Side-chain swaps in a minibinder against a bacterial DUF2442 protein

The surface this binder covered on the DUF2442 domain-containing protein consisted mostly of strands, bordered by loops and short stretches of helix, and it mixed charged side chains with hydrophobic ones. The binder was a helical miniprotein of 89 residues. Nothing was measured: every structure and outcome here came from a computational prediction.

Target sequence: MSTSTHEAVALDVRIDEEIHVRLLDGRTVSAPLSWFPRLAAATPAQRADWRLIGRGEGIHWPQLDEDLSVAGLLAGR

Starting binder: MSEDEEAAVLHLSAFINEGIGSPEEILDAMNRAFGEDYPTEKDVEIMERLLEEWRERLLKKYGRRLSLEEMAEILKEFHREFEKLARAQ

Predicted complex (target, then binder):
Amino acid sequence: MSTSTHEAVALDVRIDEEIHVRLLDGRTVSAPLSWFPRLAAATPAQRADWRLIGRGEGIHWPQLDEDLSVAGLLAGR
Amino acid sequence: MSEDEEAAVLHLSAFINEGIGSPEEILDAMNRAFGEDYPTEKDVEIMERLLEEWRERLLKKYGRRLSLEEMAEILKEFHREFEKLARAQ
Repeated sequence: MSTSTHEAVALDVRIDEEIHVRLLDGRTVSAPLSWFPRLAAATPAQRADWRLIGRGEGIHWPQLDEDLSVAGLLAGR
Repeated sequence: MSEDEEAAVLHLSAFINEGIGSPEEILDAMNRAFGEDYPTEKDVEIMERLLEEWRERLLKKYGRRLSLEEMAEILKEFHREFEKLARAQ
């Protein structure tokens, strides 16, 4: 499907043993939590304190100064 | 910071920290954040050189992944330097 960048943007995130990012285009993309050591070491409250940045192109955890790029996630980084 | 600026920071961050993205993509994100003119081929060439120089310098200086806050400040200086070069010619 050939559409704009809207399909590759995050709507929310949830964390268990993995990080699960739900995208606007309907996909959920998951990665090992170990790729994000600060999140892996964080408390549940710190993990829950996230916000979308760049219209959903990224997710930021202010208490950890950690960010996730949707493009990076899709590229396997 | 505006959402377009945040997107520009994310694009610059992906390139500096991970080597992901292209000069064209980053220039487009910066133009959305700070300007509306479509870039010329010369602008892309300038962006490519700046990205390579800044990535090498920043990785040596910090020796680690740069944070979002650090990249936001870097974007301001990077944009000024790009503008100087793009408009000097």

Each trial was built on and compared with the template, meaning the best design up to that point. Swaps were always made in the binder.

Trial 1. Leucine 10 to lysine and serine 13 to tyrosine were tried together in helix 1. Leu10 had packed against target Ile53, Glu57 and Gly58, while Ser13 had no steady contact. The predicted effect on binding was a large reduction. No reliable pose emerged. A charge may have suited the Ile53 patch poorly, though the bulky tyrosine could also have been responsible.

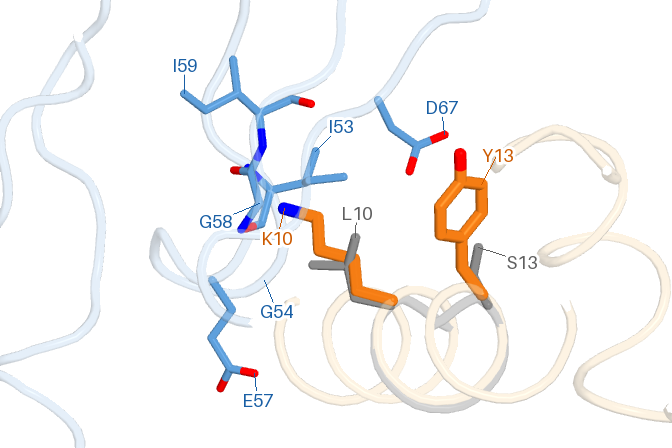
Leucine 10 to lysine and serine 13 to tyrosine, overlaid on the template's pose near target Ile53, Glu57 and Asp67, with old side chains gray, new ones orange and target residues blue. These views use one predicted model apiece and draw its polar contacts as dashes; the text goes by what most predictions agree on, which may be fewer bonds.

Trial 2. Glutamate 25 to tyrosine replaced a helix 2 residue that had no lasting hold on the target. Introducing it raised the predicted affinity, and the variant became the template. Tyr25 packed against target Ala71, probably because a broad ring suited that small nonpolar side chain better than a carboxylate did. Binder Leu10 also reached target Ser69, and binder Leu68 gained a backbone hydrogen bond to target Asp65.

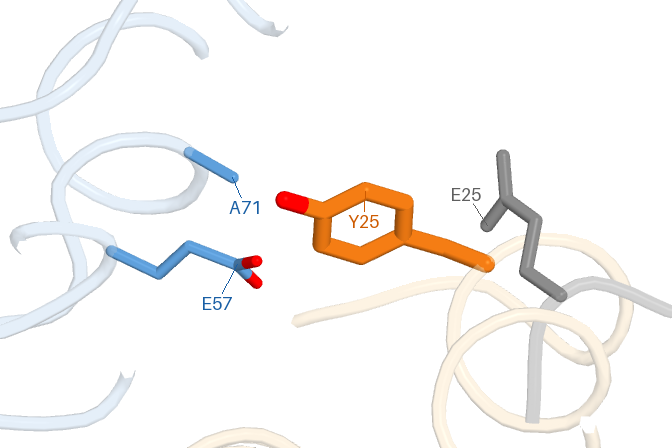
Glutamate 25 to tyrosine, with target Glu57 and Ala71.

Trial 3. Histidine 11 to phenylalanine came with isoleucine 20 to valine. His11, in helix 1, had hydrogen bonded to target Glu57, and Ile20, in a loop, had rested against target Arg77. Engineered into the template, the pair greatly loosened predicted binding. Both new residues still touched those partners, but phenylalanine could not donate a hydrogen bond. That loss was a plausible cause, although untested alone.

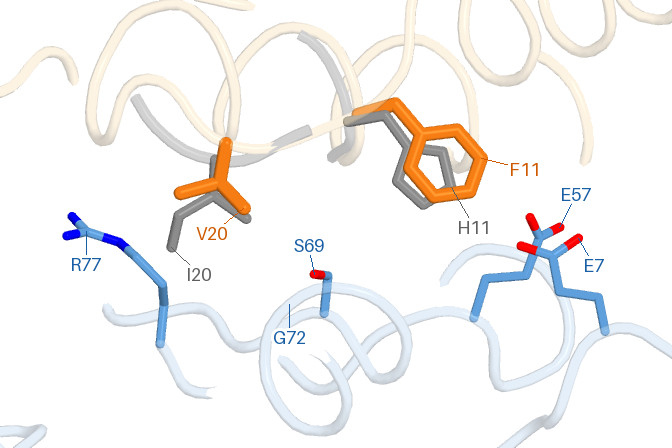
Histidine 11 to phenylalanine and isoleucine 20 to valine, with target Glu57, Ser69 and Arg77.

Trial 4. Histidine 11 to arginine and isoleucine 20 to aspartate altered the same contacts with target Glu57 and Arg77. Binding-wise, the variant was predicted to be severely impaired. It could not be placed on the target with confidence. Each new charge was opposite to that of the old residue's partner, so charge matching alone was apparently insufficient.

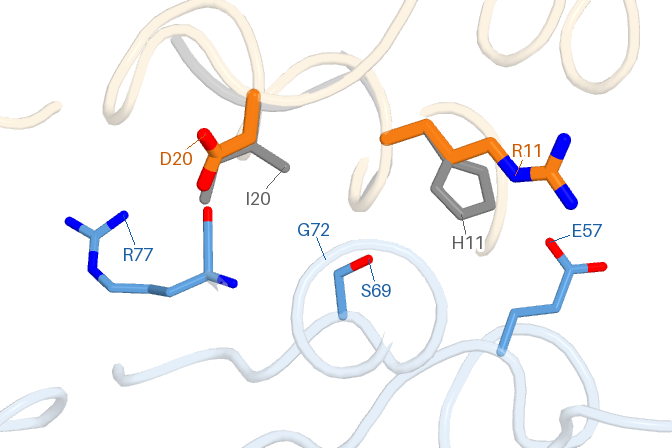
Histidine 11 to arginine and isoleucine 20 to aspartate, overlaid on the template's pose near target Glu57 and Arg77.

Trial 5. Arginine 32 to tyrosine changed a helix 2 residue that formed a salt bridge with target Glu57 in the template. The swap sharply weakened predicted binding. Tyr32 found no steady partner, and binder Tyr25 and Leu10 lost touch with target Ala71 and Ser69, respectively. The salt bridge had probably helped seat this whole side of the binder.

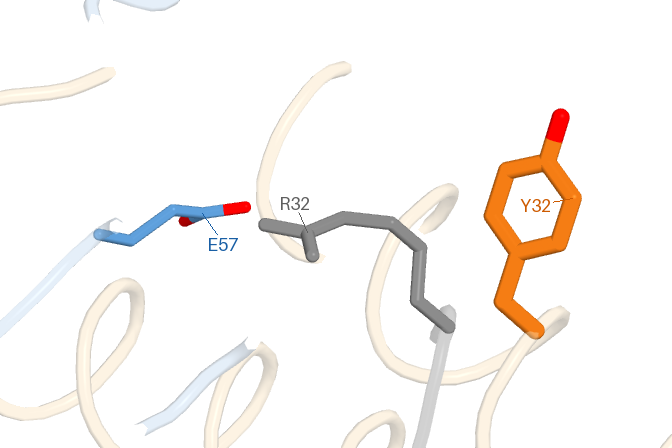
Arginine 32 to tyrosine, with target Glu57.

Trial 6. Leucine 68 to glutamine was paired with arginine 87 to lysine, both in helix 4. Leu68 had packed against target His60 and made the backbone hydrogen bond to target Asp65, while Arg87 had no regular contact. Judged against the template, the computed effect on binding was a steep reduction. No dependable pose was found. Position 68, being at the interface, was the likelier cause, perhaps because glutamine covered His60 poorly.

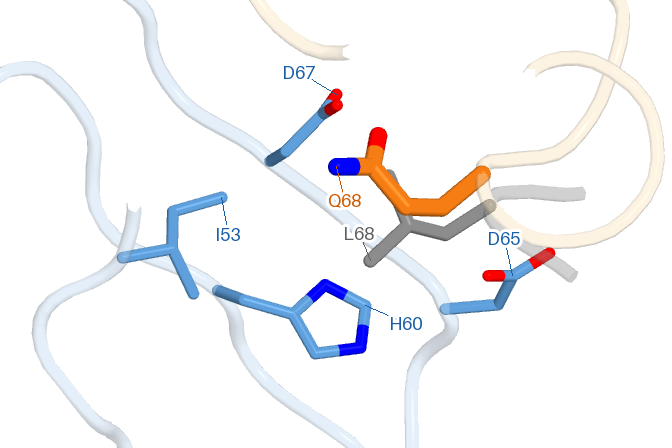
Leucine 68 to glutamine, with target Ile53, His60 and Asp65.

Trial 7. Histidine 11 to tyrosine and leucine 68 to lysine replaced the residues that met target Glu57 and His60, respectively. Introducing them drastically lowered the predicted affinity. The complex had no well-defined pose, and this trial alone could not separate the two swaps.

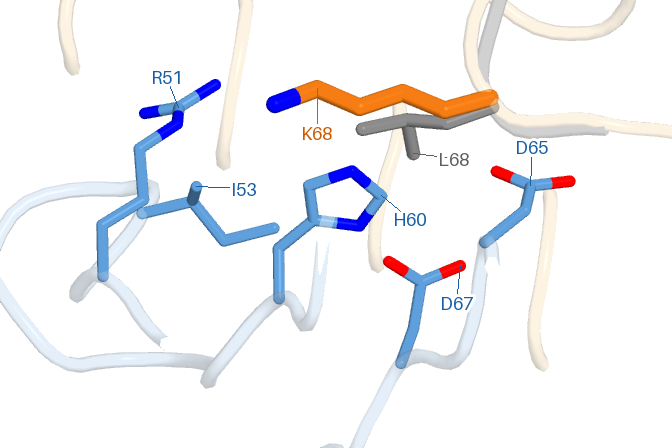
Leucine 68 to lysine, overlaid on the template's pose near target Arg51, His60 and Asp65.

Trial 8. Histidine 11 to tyrosine, at the hydrogen bond to target Glu57, was now combined with proline 39 to tyrosine, at a loop position with no steady contact. Engineered into the template, the swaps tightened predicted binding, and both were carried forward. Tyr11 kept the hydrogen bond and also packed against Glu57, and binder Glu3 picked up target Gly54. Tyr39 made no lasting contact, so Tyr11 offered the more direct explanation, without proving it. Its tolerance here also cast suspicion on Lys68 in trial 7.

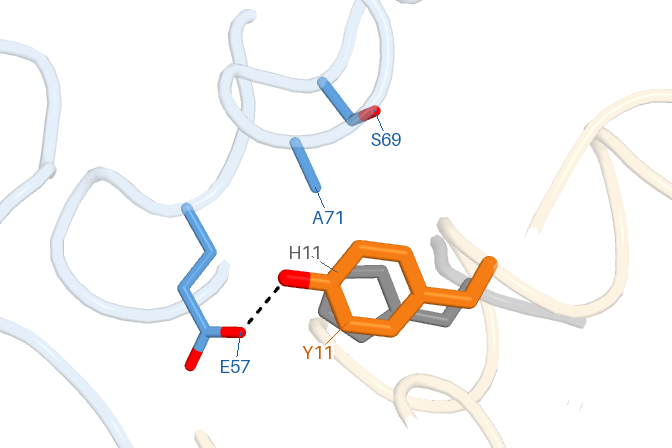
Histidine 11 to tyrosine, with target Glu57, Ser69 and Ala71.

Trial 9. Alanine 7 to lysine was tried with glutamate 24 to leucine. Ala7, in helix 1, had only grazed target Gly54 and Glu57, and Glu24, in helix 2, had no consistent partner. In the model, binding was badly impaired. No credible pose remained. Lysine may have been too long for the space beside Gly54, but a contribution from Leu24 could not be excluded.

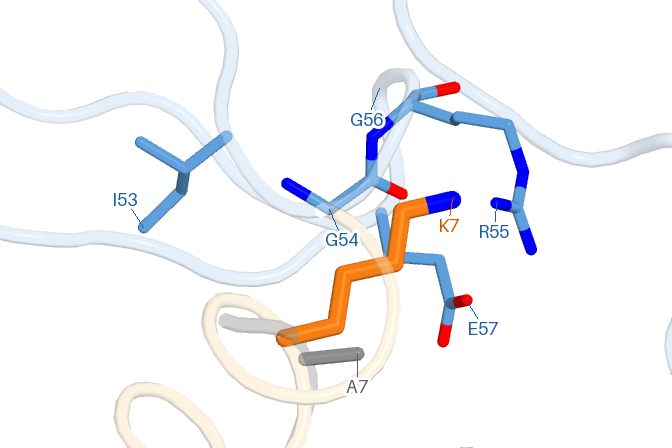
Alanine 7 to lysine, overlaid on the template's pose near target Gly54, Arg55 and Glu57.

Trial 10. Leucine 10 to isoleucine came with aspartate 28 to methionine. Leu10 had lain against target Ile53, Glu57, Gly58 and Ser69, while Asp28, in helix 2, had no stable contact. The pair greatly weakened predicted binding, leaving the pose uncertain. Isoleucine is as hydrophobic as leucine but branches nearer the backbone, so if position 10 was responsible, shape mattered too.

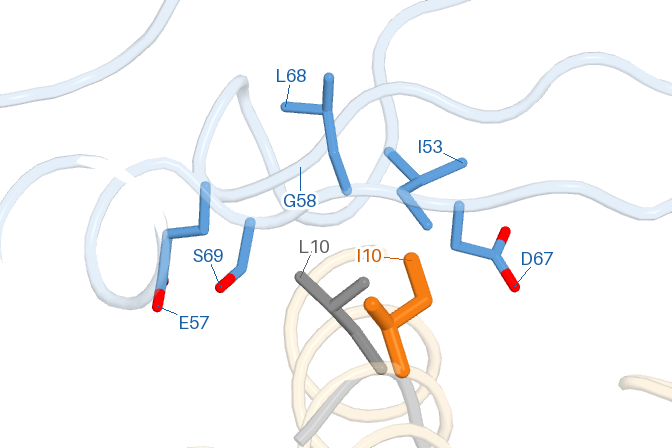
Leucine 10 to isoleucine, overlaid on the template's pose near target Ile53, Gly58 and Ser69.

Trial 11. Tyrosine 11 to phenylalanine and tyrosine 39 to histidine revisited the latest additions. Tyr11 had packed on and hydrogen bonded to target Glu57, whereas Tyr39 had no steady partner. The predicted effect on binding was a large reduction. Phe11 packed against target Glu57 and Ser69 without the hydrogen bond, His39 made no steady contact, and binder Arg65 lost a salt bridge to target Asp65. Together with trial 3, this suggested that position 11 needed a donor on its ring.

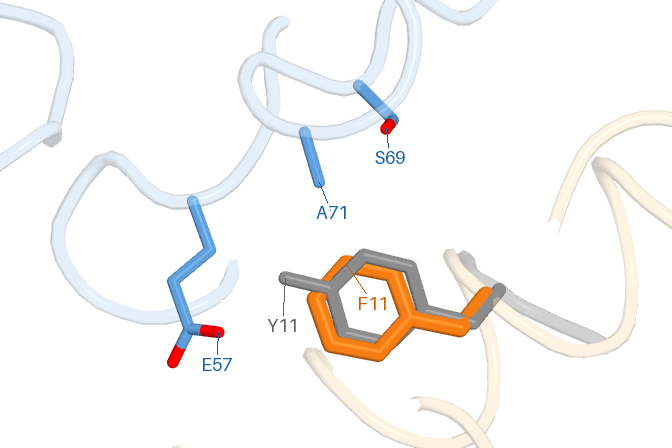
Tyrosine 11 to phenylalanine, with target Glu57 and Ser69.

Trial 12. Serine 13 to arginine was combined with leucine 68 to arginine. Ser13 had just brushed target Asp67, and Leu68 had contacted target His60 and Asp65. Introducing both raised the predicted affinity, giving a new template. Arg13 formed salt bridges with Asp65 and Asp67 and hydrogen bonded to the Asp65 backbone, so it probably supplied a charge this acidic patch favored. Arg68 kept leucine's contacts despite lying near the like-charged target Arg51. Its flat guanidinium may have covered His60 better than glutamine or lysine could, or Arg13 may have masked a cost.

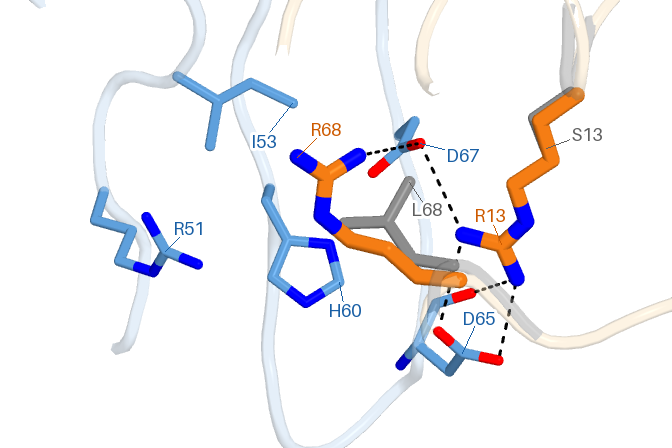
Serine 13 to arginine and leucine 68 to arginine, with target Arg51, His60, Asp65 and Asp67.

Trial 13. Arginine 65 to phenylalanine replaced a loop residue that had salt bridged to target Asp65 and Glu66, hydrogen bonded to the Asp65 backbone and leaned on target Arg38. Engineered into the template, the swap roughly preserved predicted binding and was not adopted. Phe65 made no steady contact. Relief from repulsion by Arg38 may have offset the lost bonds, or these may have contributed little.

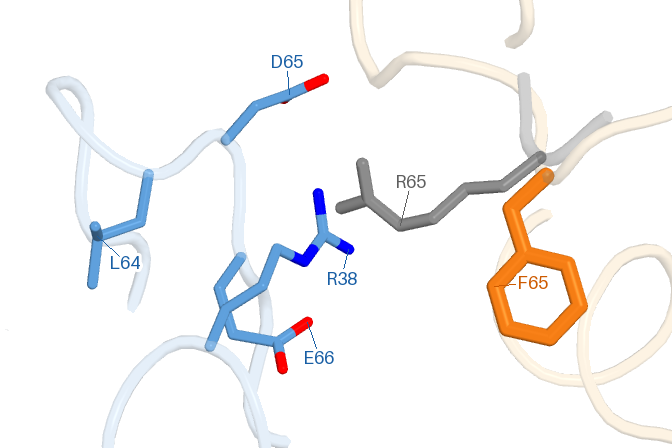
Arginine 65 to phenylalanine, with target Arg38, Asp65 and Glu66.

Trial 14. Arginine 13 to glutamate came with isoleucine 20 to alanine. Arg13 had bridged target Asp65 and Asp67, and Ile20 had touched target Arg77. Binding-wise, the variant was predicted to be heavily impaired. It had no trustworthy pose. A negative charge facing those aspartates was the likely problem, though the swaps were not separated.

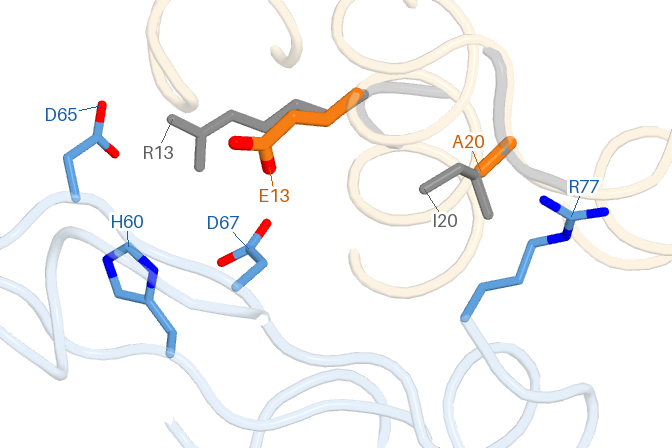
Arginine 13 to glutamate and isoleucine 20 to alanine, overlaid on the template's pose near target Asp65, Asp67 and Arg77.

Trial 15. Leucine 10 to asparagine was paired with isoleucine 20 to aspartate. Leu10 by now touched target Ile53, Glu57, Gly58, Asp67 and Ser69, while Ile20 still met target Arg77. The swaps markedly weakened predicted binding, and no convincing pose was obtained. A short polar amide was probably a poor substitute for leucine in the middle of the interface.

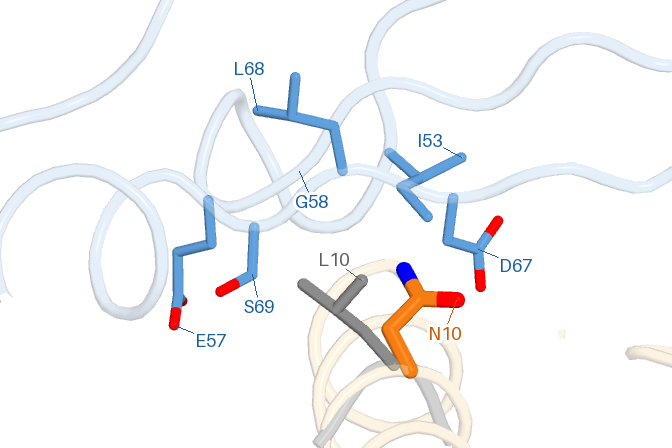
Leucine 10 to asparagine, overlaid on the template's pose near target Ile53, Gly58 and Ser69.

Trial 16. Aspartate 4 to serine, in helix 1, was tried with serine 67 to histidine, in a loop. Asp4 no longer had a steady partner, and Ser67 had only skimmed target Asp65. The computed effect on binding was a severe reduction. The binder adopted a different pose, with neither new residue in steady contact. The contacts did not explain why.

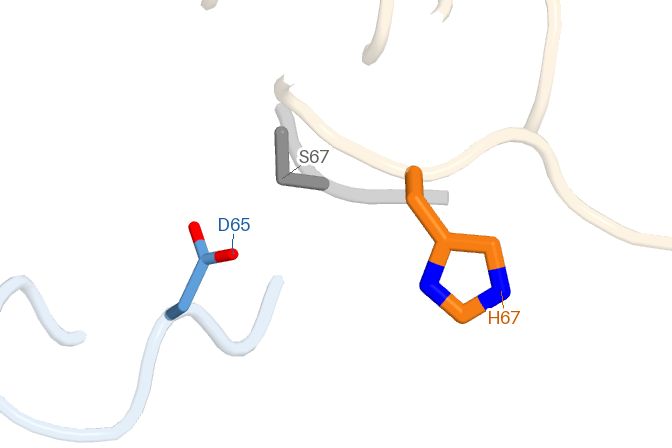
Serine 67 to histidine, with target Asp65.

Trial 17. Glutamate 6 to glutamine and alanine 7 to glycine changed neighbors in helix 1. Glu6 had salt bridged to target Arg51, packed against target Ile53 and hydrogen bonded to the backbone of target Gly54. Ala7 had lightly touched Gly54 and target Glu57. Introducing the pair lowered the predicted affinity. Gln6 kept everything except the salt bridge, and Gly7 grazed only Gly54. The missing charge, glycine's tendency to destabilize helices, or both could have been responsible.

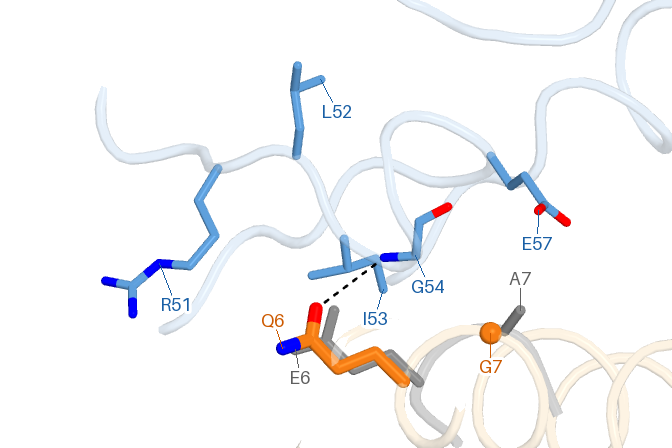
Glutamate 6 to glutamine and alanine 7 to glycine, with target Arg51, Ile53 and Gly54.

Trial 18. Isoleucine 20 to glutamate changed, on its own, the loop residue resting on target Arg77. Engineered into the template, it left predicted binding about the same and was not kept. Glu20 formed no lasting contact, even with the oppositely charged Arg77. That packing therefore seemed dispensable, which pointed toward the accompanying swaps in trials 3, 4, 14 and 15.

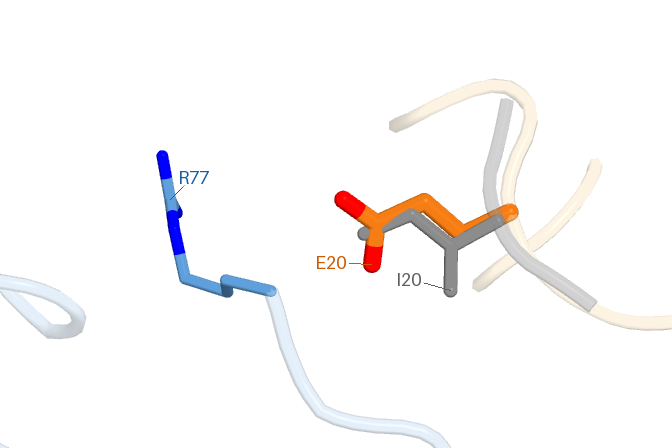
Isoleucine 20 to glutamate, with target Arg77.

The best design overall came from trial 12. It carried tyrosines at positions 11, 25 and 39 and arginines at 13 and 68. It was predicted to bind far better than the starting design, with a confidently modelled interface.

Final binder: MSEDEEAAVLYLRAFINEGIGSPEYILDAMNRAFGEDYYTEKDVEIMERLLEEWRERLLKKYGRRLSREEMAEILKEFHREFEKLARAQ

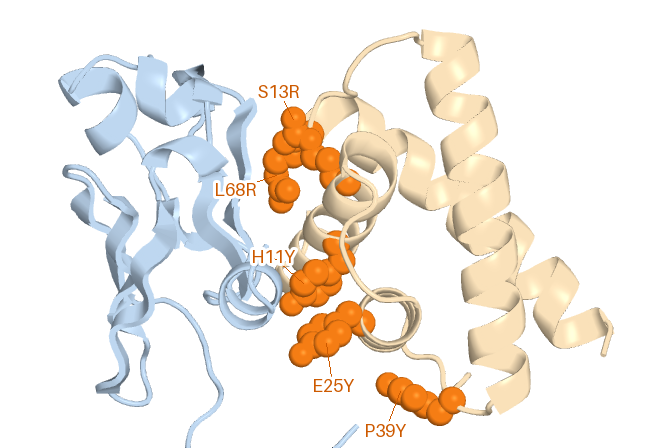
The final complex, with the target pale blue, the binder pale orange and the side chains that differ from the start as orange spheres.

For this target, the predictions favored an interface carried by helix 1, with leucine at binder position 10 over target Ile53 and Gly58. Beside it they favored glutamate at 6 for target Arg51, a hydrogen-bonding ring at 11 for target Glu57, and arginine at 13 for target Asp65 and Asp67. Those preferences all came from paired swaps. Single swaps gave firmer support to binder Tyr25 against target Ala71 and binder Arg32 against target Glu57. Binder position 68 accepted leucine, or arginine alongside Arg13, against target His60, while binder positions 20 and 65 each gave up their contacts at little predicted cost.

The clearest thing to avoid was losing the salt bridge from binder Arg32. With less certainty, the predictions also disfavored replacing binder Leu10, or giving the binder phenylalanine at 11, an acid at 13, lysine at 7, or glutamine or lysine at 68.